# Nanobody variants against a DUF1493 family protein

The target was a DUF1493 family protein from Capnocytophaga.

Target sequence: MREELQQLIEKFVGKEAFSSQTALNKELHIEGDDAEDLLVAFSEAFEVDISDFPFDDYFYSESKVPYLWFIKFLGLGKEKKPFYIYQLETAIKIKRLL

Starting nanobody, numbered sequentially along the chain: QVQLVETGGGLVQPGGSLRLSCTASGFIITLANMNWVRQAPGKGLEWLSLIKQGGGETSYADSVKGRFTISRDNAKNTLYLQMNSLQPDDTAVYFCARSGGISSAESVDALDHWGQGTQVTVSS

This is the structural model for those sequences.
């Protein structure tokens, strides 16, 4: 993992350990506005086009973040795909996050 | 798929105001640089304004600076153009458009997805 990418992710998650195989949403619990802010910061730092990223496939909107335990308890939430840090590494190489 | 739909056009008297809306689908507008463009009758395309992804830093063409304000409502995935002090030479079809890639170029050449436009007519 690039040092610059590790430093960027650390701004959002602090002291938690992570690797390229760590899921930002499922394991580090990045959701809502924090997820948007991370992706925008990533886009600007590495010059990666994020405009086509299917955000709702991976992350809950900020309005749903307070209710995530309840939504999951009732089985009503849309299943979210895990978003792995290696997807950001790939996006740096191809200049697009898909 | 990416779609942009403009609404809010119409007839307004000189000195009047109008707010245009652009509803986006197929992408999240805060993850893109968004633009307004117009085409007056018999004229070419004129870039008007841009709002950047994320923090929403804005820029304007000199022809509209101080009169027009670009904004967005992230919850509604909607871009706005507030137009004040309208004059007859503001008569045009107004388009919203998304920048290609990470481009923040203040030009029509960098735009990859366009709405169908909404007519604004300023008539004395």
């Amino acid at each position: 993992m690039r040092e610059e990418l590790q430093q960027l992710i650390e701004k959002f998650v602090g002291k938690e350990a992570f690797s390229s195989q760590t899921a930002l949403n499922k394991e580090l619990h990045i959701e809502g506005d924090d997820a948007e802010d991370l992706l925008v910061a990533f886009s600007e730092a590495f010059e990666v086009d994020i405009s086509d990223f299917p955000f709702d496939d991976y992350f809950y909107s900020e309005s749903k973040v307070p209710y995530l335990w309840f939504i999951k308890f009732l089985g009503l939430g849309k299943e979210k795909k895990p978003f792995y840090i290696y997807q950001l590494e790939t996006a740096i190489k191809i200049k697009r996050l898909l | 798929q990416v779609q942009l739909v403009e609404t809010g056009g119409g007839l307004v008297q000189p000195g009047g105001s109008l707010r245009l809306s652009c509803t986006a689908s197929g992408f999240i507008i805060t993850l893109a640089n968004m633009n307004w463009v117009r085409q007056a009758p018999g004229k070419g395309l004129e870039w008007l304004s841009l709002i950047k992804q994320g923090g929403g830093e804005t820029s304007y063409a000199d022809s509209v600076k101080g009169r027009f304000t670009i904004s967005r409502d992230n919850a509604k995935n909607t871009l706005y153009l507030q137009m004040n002090s309208l004059q007859p030479d503001d008569t045009a079809v107004y388009f919203c458009a998304r920048s290609g890639g990470i481009s923040s170029a203040e030009s029509v050449d960098a735009l990859d997805h366009w709405g169908q436009g909404t007519q604004v007519t300023v008539s004395s």

All structures and binding outcomes described here were computed predictions, not measurements.

## Ala32Lys

Ala32Lys, in the binder's CDR1, ranked far lower than the starting design. Alanine had only grazed target Ser51, and the lysine variant could not be placed reliably. The site may have lacked room for a long, charged side chain.

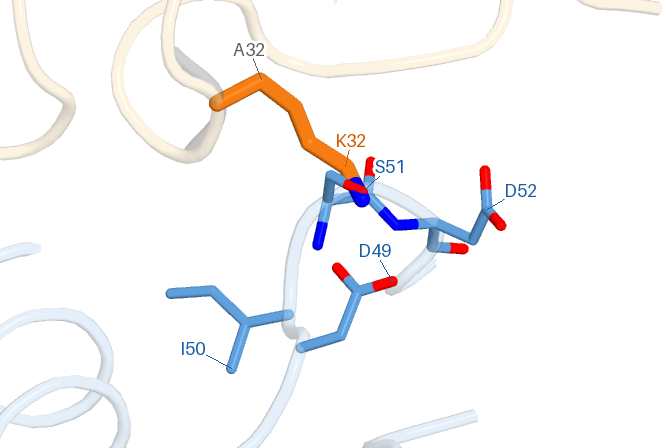
Ala32Lys near target Asp49, Ile50, Ser51 and Asp52, with the old side chain gray, the new one orange and target residues blue. These views use one predicted model apiece and draw its polar contacts as dashes; some don't hold up in repeat predictions, and the text doesn't count them.

## Phe27Arg + Thr30Ala

With Phe27Arg + Thr30Ala in CDR1, predicted affinity fell sharply. Phe27 had brushed target Ser51, and Thr30 had hydrogen-bonded to target Glu36. No dependable binding mode emerged, perhaps because alanine could not make that bond or because the aromatic ring had supported the loop.

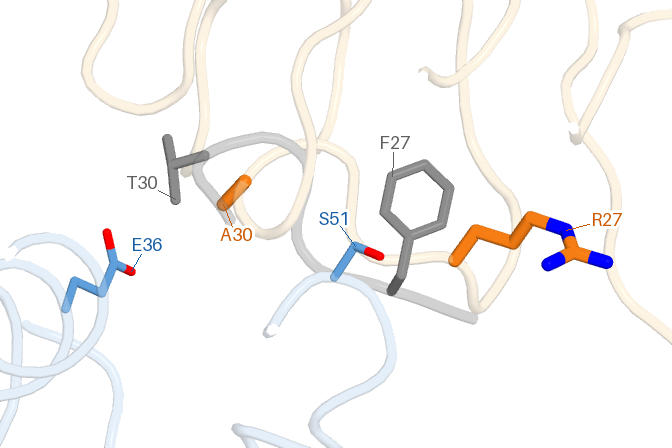
Phe27Arg + Thr30Ala beside target Glu36 and Ser51.

## Thr30Val + Ser104Thr

Thr30Val + Ser104Thr ranked higher and became the working design. Valine, similar to threonine in shape but nonpolar, replaced the hydrogen bond to target Glu36 with packing. Position 104 in CDR3 had no lasting target contact before or after, making valine the likelier contributor, though neither change was tested alone.

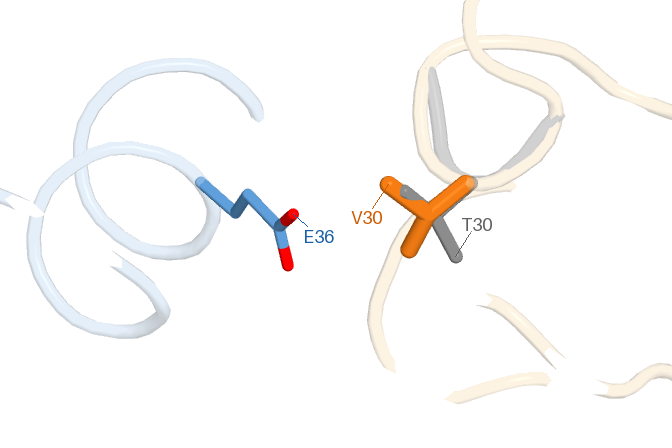
Thr30Val beside target Glu36.

## Ile28Phe + Val30Asn

Ile28Phe + Val30Asn was predicted to destabilize the complex greatly. In CDR1, Ile28 had lightly touched target Phe55 and Asp56, while Val30 had rested against target Glu36. The variant's placement was too uncertain to show whether added bulk or added polarity was responsible.

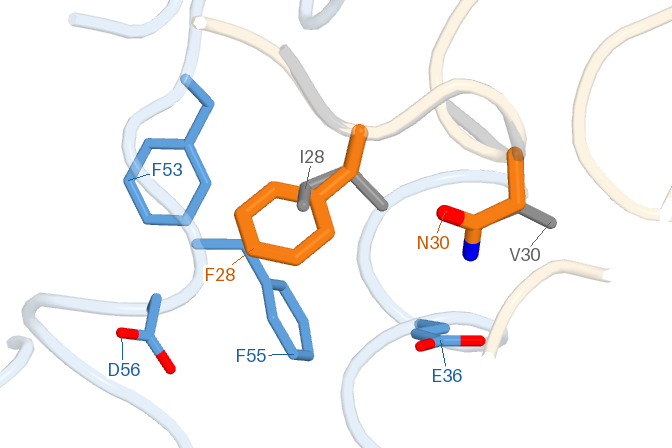
Ile28Phe + Val30Asn with target Glu36, Phe53, Phe55 and Asp56.

## Arg98Tyr + Gly101Tyr

The CDR3 pair Arg98Tyr + Gly101Tyr ranked much lower. Arg98 had formed a salt bridge with target Asp52 and lain against target Ser51, hydrogen-bonding to its backbone; Gly101 had skimmed target Asp49. No convincing complex was obtained. Tyrosine could not supply the positive charge, and two new rings may have crowded the loop.

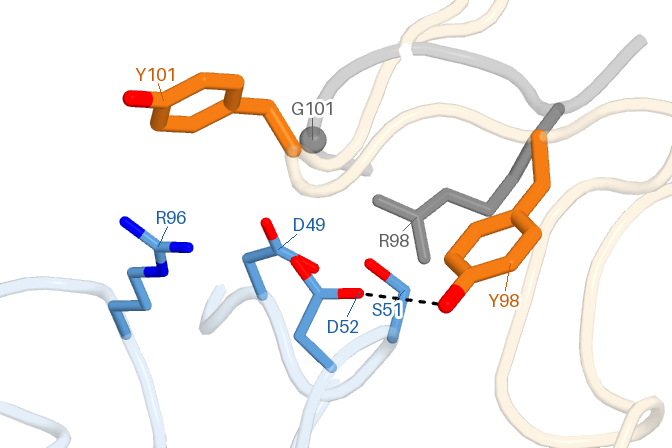
Arg98Tyr + Gly101Tyr with target Asp49, Ser51, Asp52 and Arg96.

## Val30Arg

Val30Arg raised predicted affinity and was carried into the working design. Where valine had simply leaned on target Glu36, arginine formed salt bridges with both Glu36 and Asp37. A long, positive side chain apparently suited this acidic helix well enough to outweigh the loss of binder Leu31's contact with target Phe55.

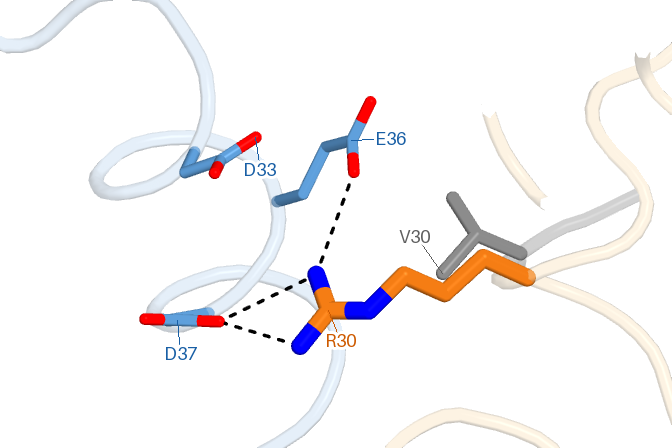
Val30Arg with target Asp33, Glu36 and Asp37.

## Gln53Arg + Ile102Asn

Gln53Arg + Ile102Asn ranked far below the working design. In CDR2, arginine preserved glutamine's hydrogen bond to target Ser43. In CDR3, Ile102 had packed against target Glu47 and Asp49, whereas asparagine made only glancing contacts there. Lost packing was a plausible cost, though the arginine could also have contributed.

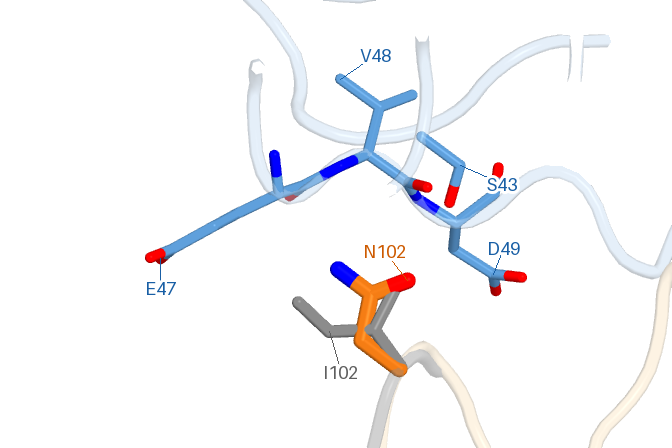
Ile102Asn with target Ser43, Glu47, Val48 and Asp49.

## Gly54Glu

Gly54Glu alone caused a large fall in predicted affinity. This CDR2 glycine had sat just within reach of target Val40, and the variant found no reliable placement. Glutamate probably brought unwelcome bulk and negative charge toward an already acidic helix.

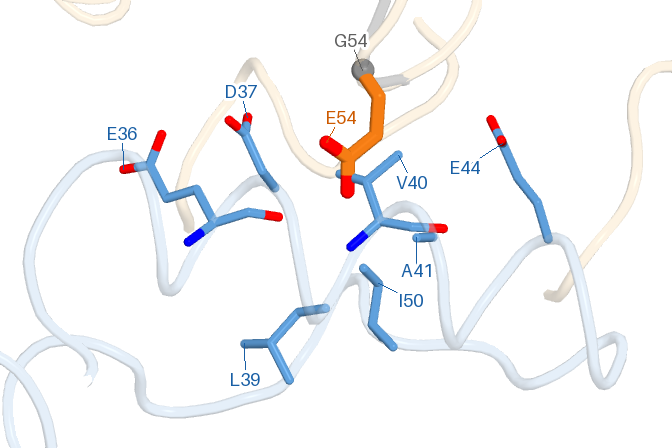
Gly54Glu near target Glu36, Asp37, Val40 and Glu44.

## Gly54Ser + Gly101Leu

Gly54Ser + Gly101Leu was predicted to be strongly destabilizing. Serine exchanged glycine's faint contact with target Val40 for packing and a hydrogen bond with target Glu44, while leucine, like glycine, only grazed target Asp49. Binder Leu31 regained target Phe55, and binder Ile102 lost its packing against Asp49. These contacts did not explain so large a drop; the loops may have needed glycine's backbone freedom.

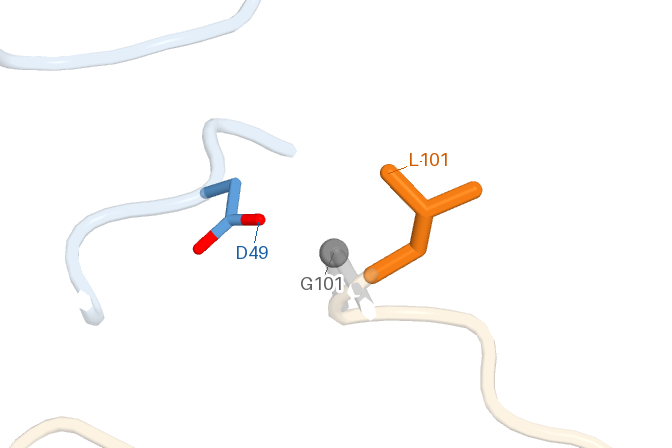
Gly101Leu beside target Asp49.

## Arg30Tyr + Asp109Gly

Arg30Tyr + Asp109Gly left predicted affinity essentially unchanged and was not adopted. Tyrosine lay against target Glu36 and Val40 and hydrogen-bonded to Asp37, and binder Leu31 recovered target Phe55. Those contacts may have offset the lost salt bridges. Position 109 in CDR3 made no persistent target contact in either form.

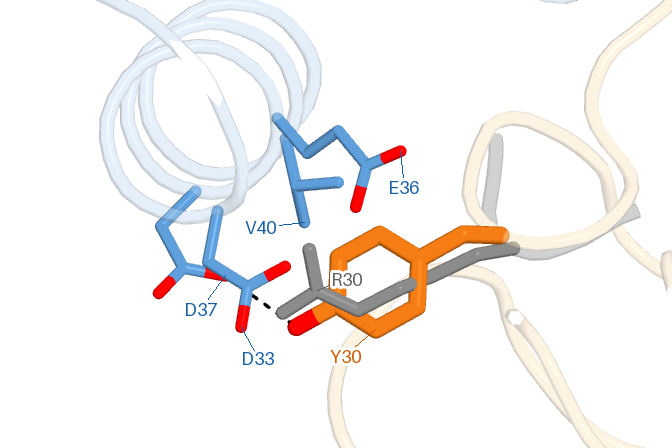
Arg30Tyr with target Asp33, Glu36, Asp37 and Val40.

## Gln53Glu + Gly101Tyr

After Gln53Glu + Gly101Tyr, predicted affinity fell steeply. Gln53 had hydrogen-bonded to target Ser43 and Gly101 had brushed target Asp49, but the new interface could not be modelled with confidence. Repulsion from nearby target acids and crowding by tyrosine were both possible causes.

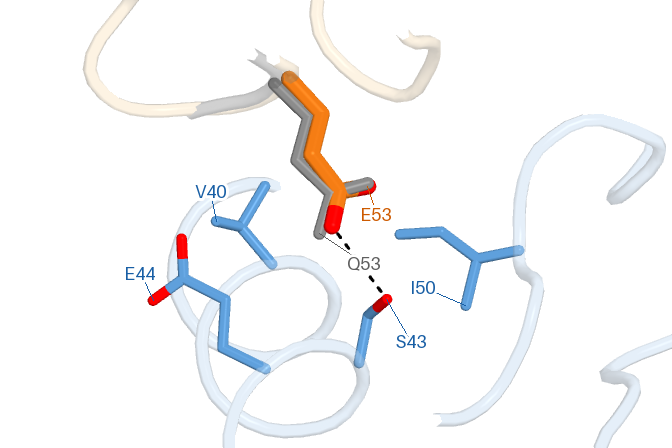
Gln53Glu with target Val40, Ser43, Glu44 and Ile50.

## Arg98Ser + Ile102His

The variant carrying Arg98Ser + Ile102His ranked lower. Serine gave up arginine's hold on target Ser51 and Asp52. Histidine kept isoleucine's packing with target Glu47, lost that with Asp49 and hydrogen-bonded to the Ser43 backbone. Binder Ala32 settled against Ser51 and binder His113 hydrogen-bonded to Asp52, perhaps compensating in part for the missing arginine.

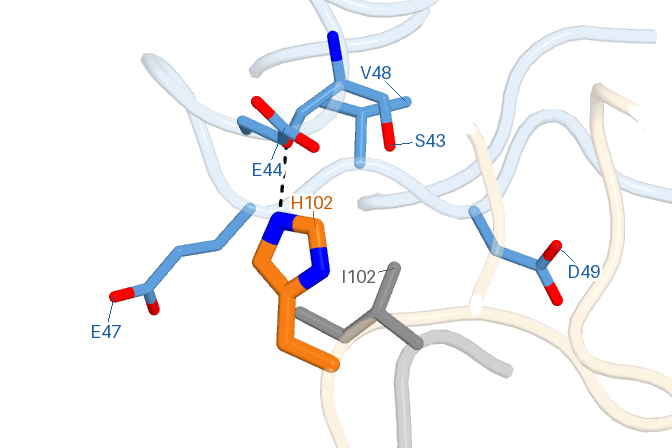
Ile102His with target Ser43, Glu44, Glu47, Val48 and Asp49.

## Phe27Asn + Arg98Asn

Phe27Asn + Arg98Asn lowered predicted affinity by a wide margin. The changes removed a ring that had skimmed target Ser51 and the charge that had paired with target Asp52, and no trustworthy arrangement remained. Short, neutral asparagine was probably a poor substitute for arginine, although its share of the loss was unresolved.

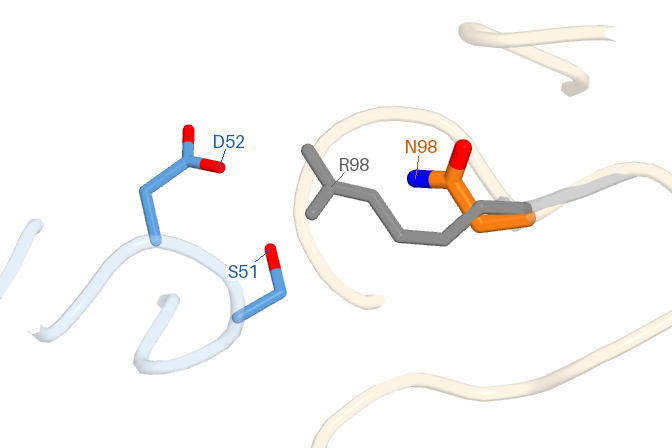
Arg98Asn beside target Ser51 and Asp52.

## Arg30Asn

On its own, Arg30Asn was predicted to destabilize the complex. The salt bridges to target Glu36 and Asp37 gave way to a hydrogen bond with Glu36, like that of the original threonine. Binder Leu31 regained target Phe55, but this apparently could not replace arginine's reach and charge.

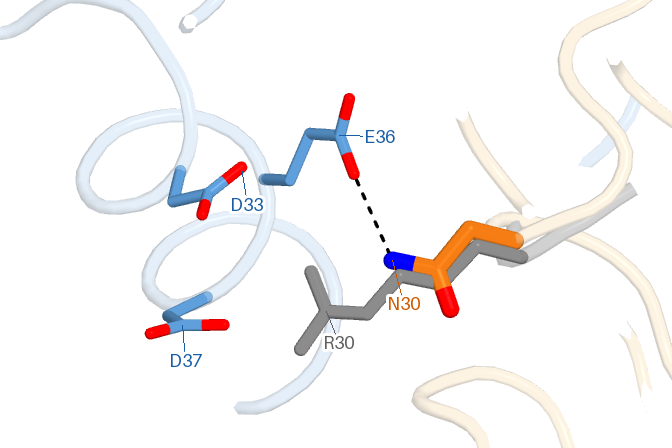
Arg30Asn with target Asp33, Glu36 and Asp37.

## Leu31Phe + Ile102Asn

Leu31Phe + Ile102Asn ranked lower than the working design. In CDR1, leucine had packed only against target Ile50, whereas phenylalanine also reached Glu36, Leu39, Val40 and Phe55. Binder Asn102 kept target Asp49 but lost Glu47. Both variants containing Ile102Asn had now lost ground, which cast suspicion on that change without isolating it.

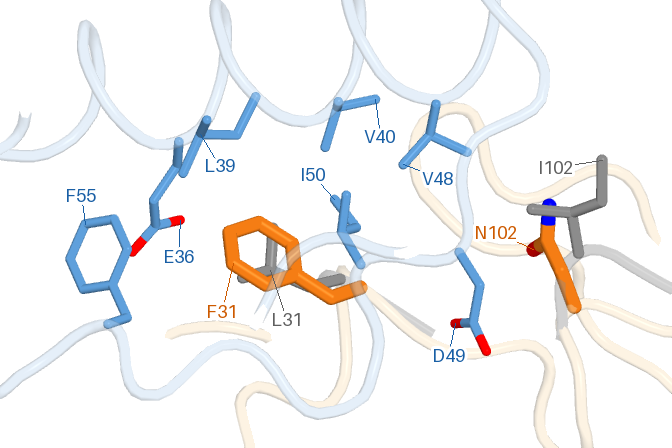
Leu31Phe + Ile102Asn with target Glu36, Leu39, Val40, Val48, Asp49, Ile50 and Phe55.

## Arg98Ile + Ile102Thr

With Arg98Ile + Ile102Thr, the predicted complex was much less stable. Ile98 retained just a faint touch on target Ser51, losing the hydrogen bond there and the salt bridge to target Asp52. Thr102 kept the packing with target Glu47 and Asp49 and added Val48. Binder Ala32 also met Ser51, and the backbone of binder Gly101 hydrogen-bonded to Asp49, leaving the loss of arginine as the likelier cause.

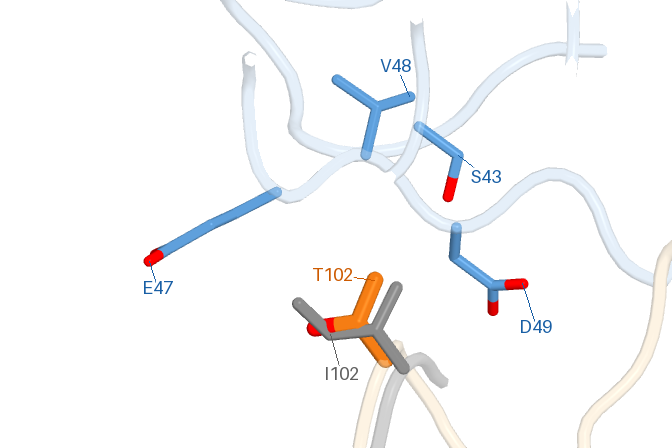
Ile102Thr with target Ser43, Glu47, Val48 and Asp49.

## Leu31Ala + Gly54Trp

Leu31Ala + Gly54Trp ranked far lower. Leu31 had rested on target Ile50 and Gly54 had lain at the edge of target Val40; the variant had no well-defined position on the target. Alanine may have left a hydrophobic gap, while tryptophan may have needed more room than was available.

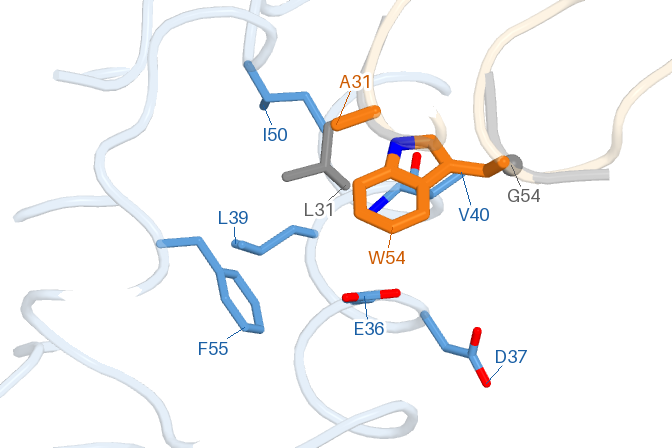
Leu31Ala + Gly54Trp near target Leu39, Val40, Ile50 and Phe55.

## Leu31Phe + Gly100Ala

Leu31Phe + Gly100Ala was predicted to stabilize the complex, and both changes entered the working design. Phenylalanine again extended beyond target Ile50 to Glu36, Leu39, Val40 and Phe55, while binder Arg30 gained packing against target Asp37 and Val40. Fuller coverage of this largely hydrophobic patch was a likely explanation. Position 100 had no consistent target contact either way, but alanine could have helped by stiffening CDR3.

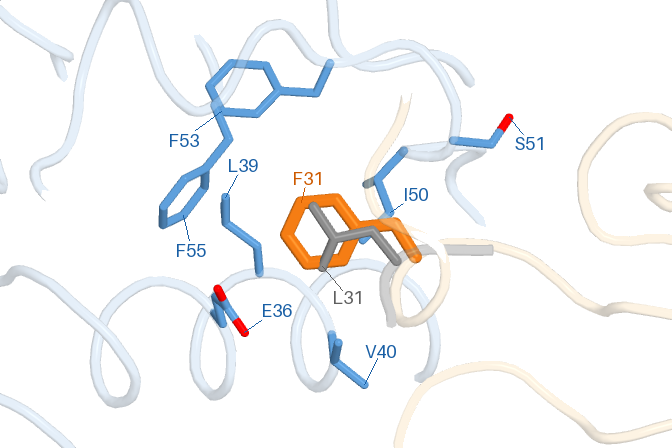
Leu31Phe with target Glu36, Leu39, Val40, Ile50 and Phe55.

## Ile28Thr + Arg30Asn

Ile28Thr + Arg30Asn sent predicted affinity sharply down. Ile28 had by now been seated against target Phe55, which threonine scarcely reached. Asn30 offered a hydrogen bond to target Glu36 in place of arginine's salt bridges and packing along the helix. The drop exceeded that for Arg30Asn alone, suggesting a role for Ile28, although the working design had changed in between.

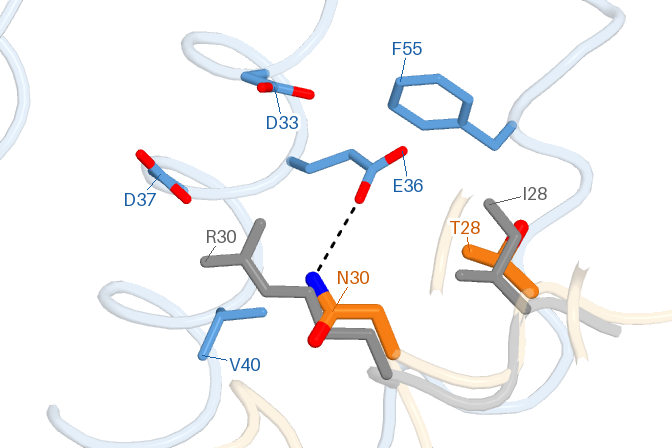
Ile28Thr + Arg30Asn with target Asp33, Glu36, Asp37, Val40 and Phe55.

## The final design and what the target favored

The best design came from the Leu31Phe + Gly100Ala variant and differed from the start by Thr30Arg + Leu31Phe + Gly100Ala + Ser104Thr. It ranked far higher than the start, and its interface was predicted with confidence.

Final sequence: QVQLVETGGGLVQPGGSLRLSCTASGFIIRFANMNWVRQAPGKGLEWLSLIKQGGGETSYADSVKGRFTISRDNAKNTLYLQMNSLQPDDTAVYFCARSAGISTAESVDALDHWGQGTQVTVSS

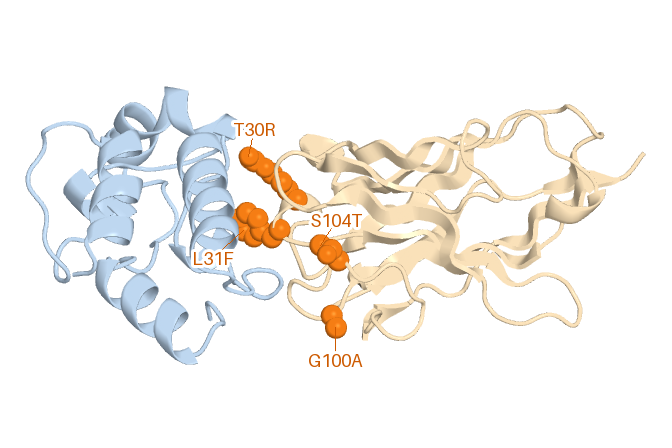
The whole final complex, with the target pale blue, the binder pale orange and side chains that differ from the start as orange spheres.

The predictions favored a binder that met the target's acids with positive charge and covered the hydrophobic surface beside them. Binder Arg30 paired with target Glu36 and Asp37, and only tyrosine, tested alongside Asp109Gly, matched it. Binder Arg98 paired with target Asp52; every variant replacing it ranked lower, though each carried a second change.

For packing, the preferred combination was an aromatic ring at binder position 31 against target Leu39, Val40, Ile50 and Phe55, isoleucine at 28 against target Phe55, and isoleucine at 102 along target Glu47 and Asp49. Neutral, polar Gln53 on the binder supplied the hydrogen bond to target Ser43.

Single changes to the binder argued against asparagine at 30, lysine at 32 and glutamate at 54. Paired changes suggested, less directly, keeping Phe27 and the glycines at 54 and 101, and avoiding charge at 53 or polar residues at 102.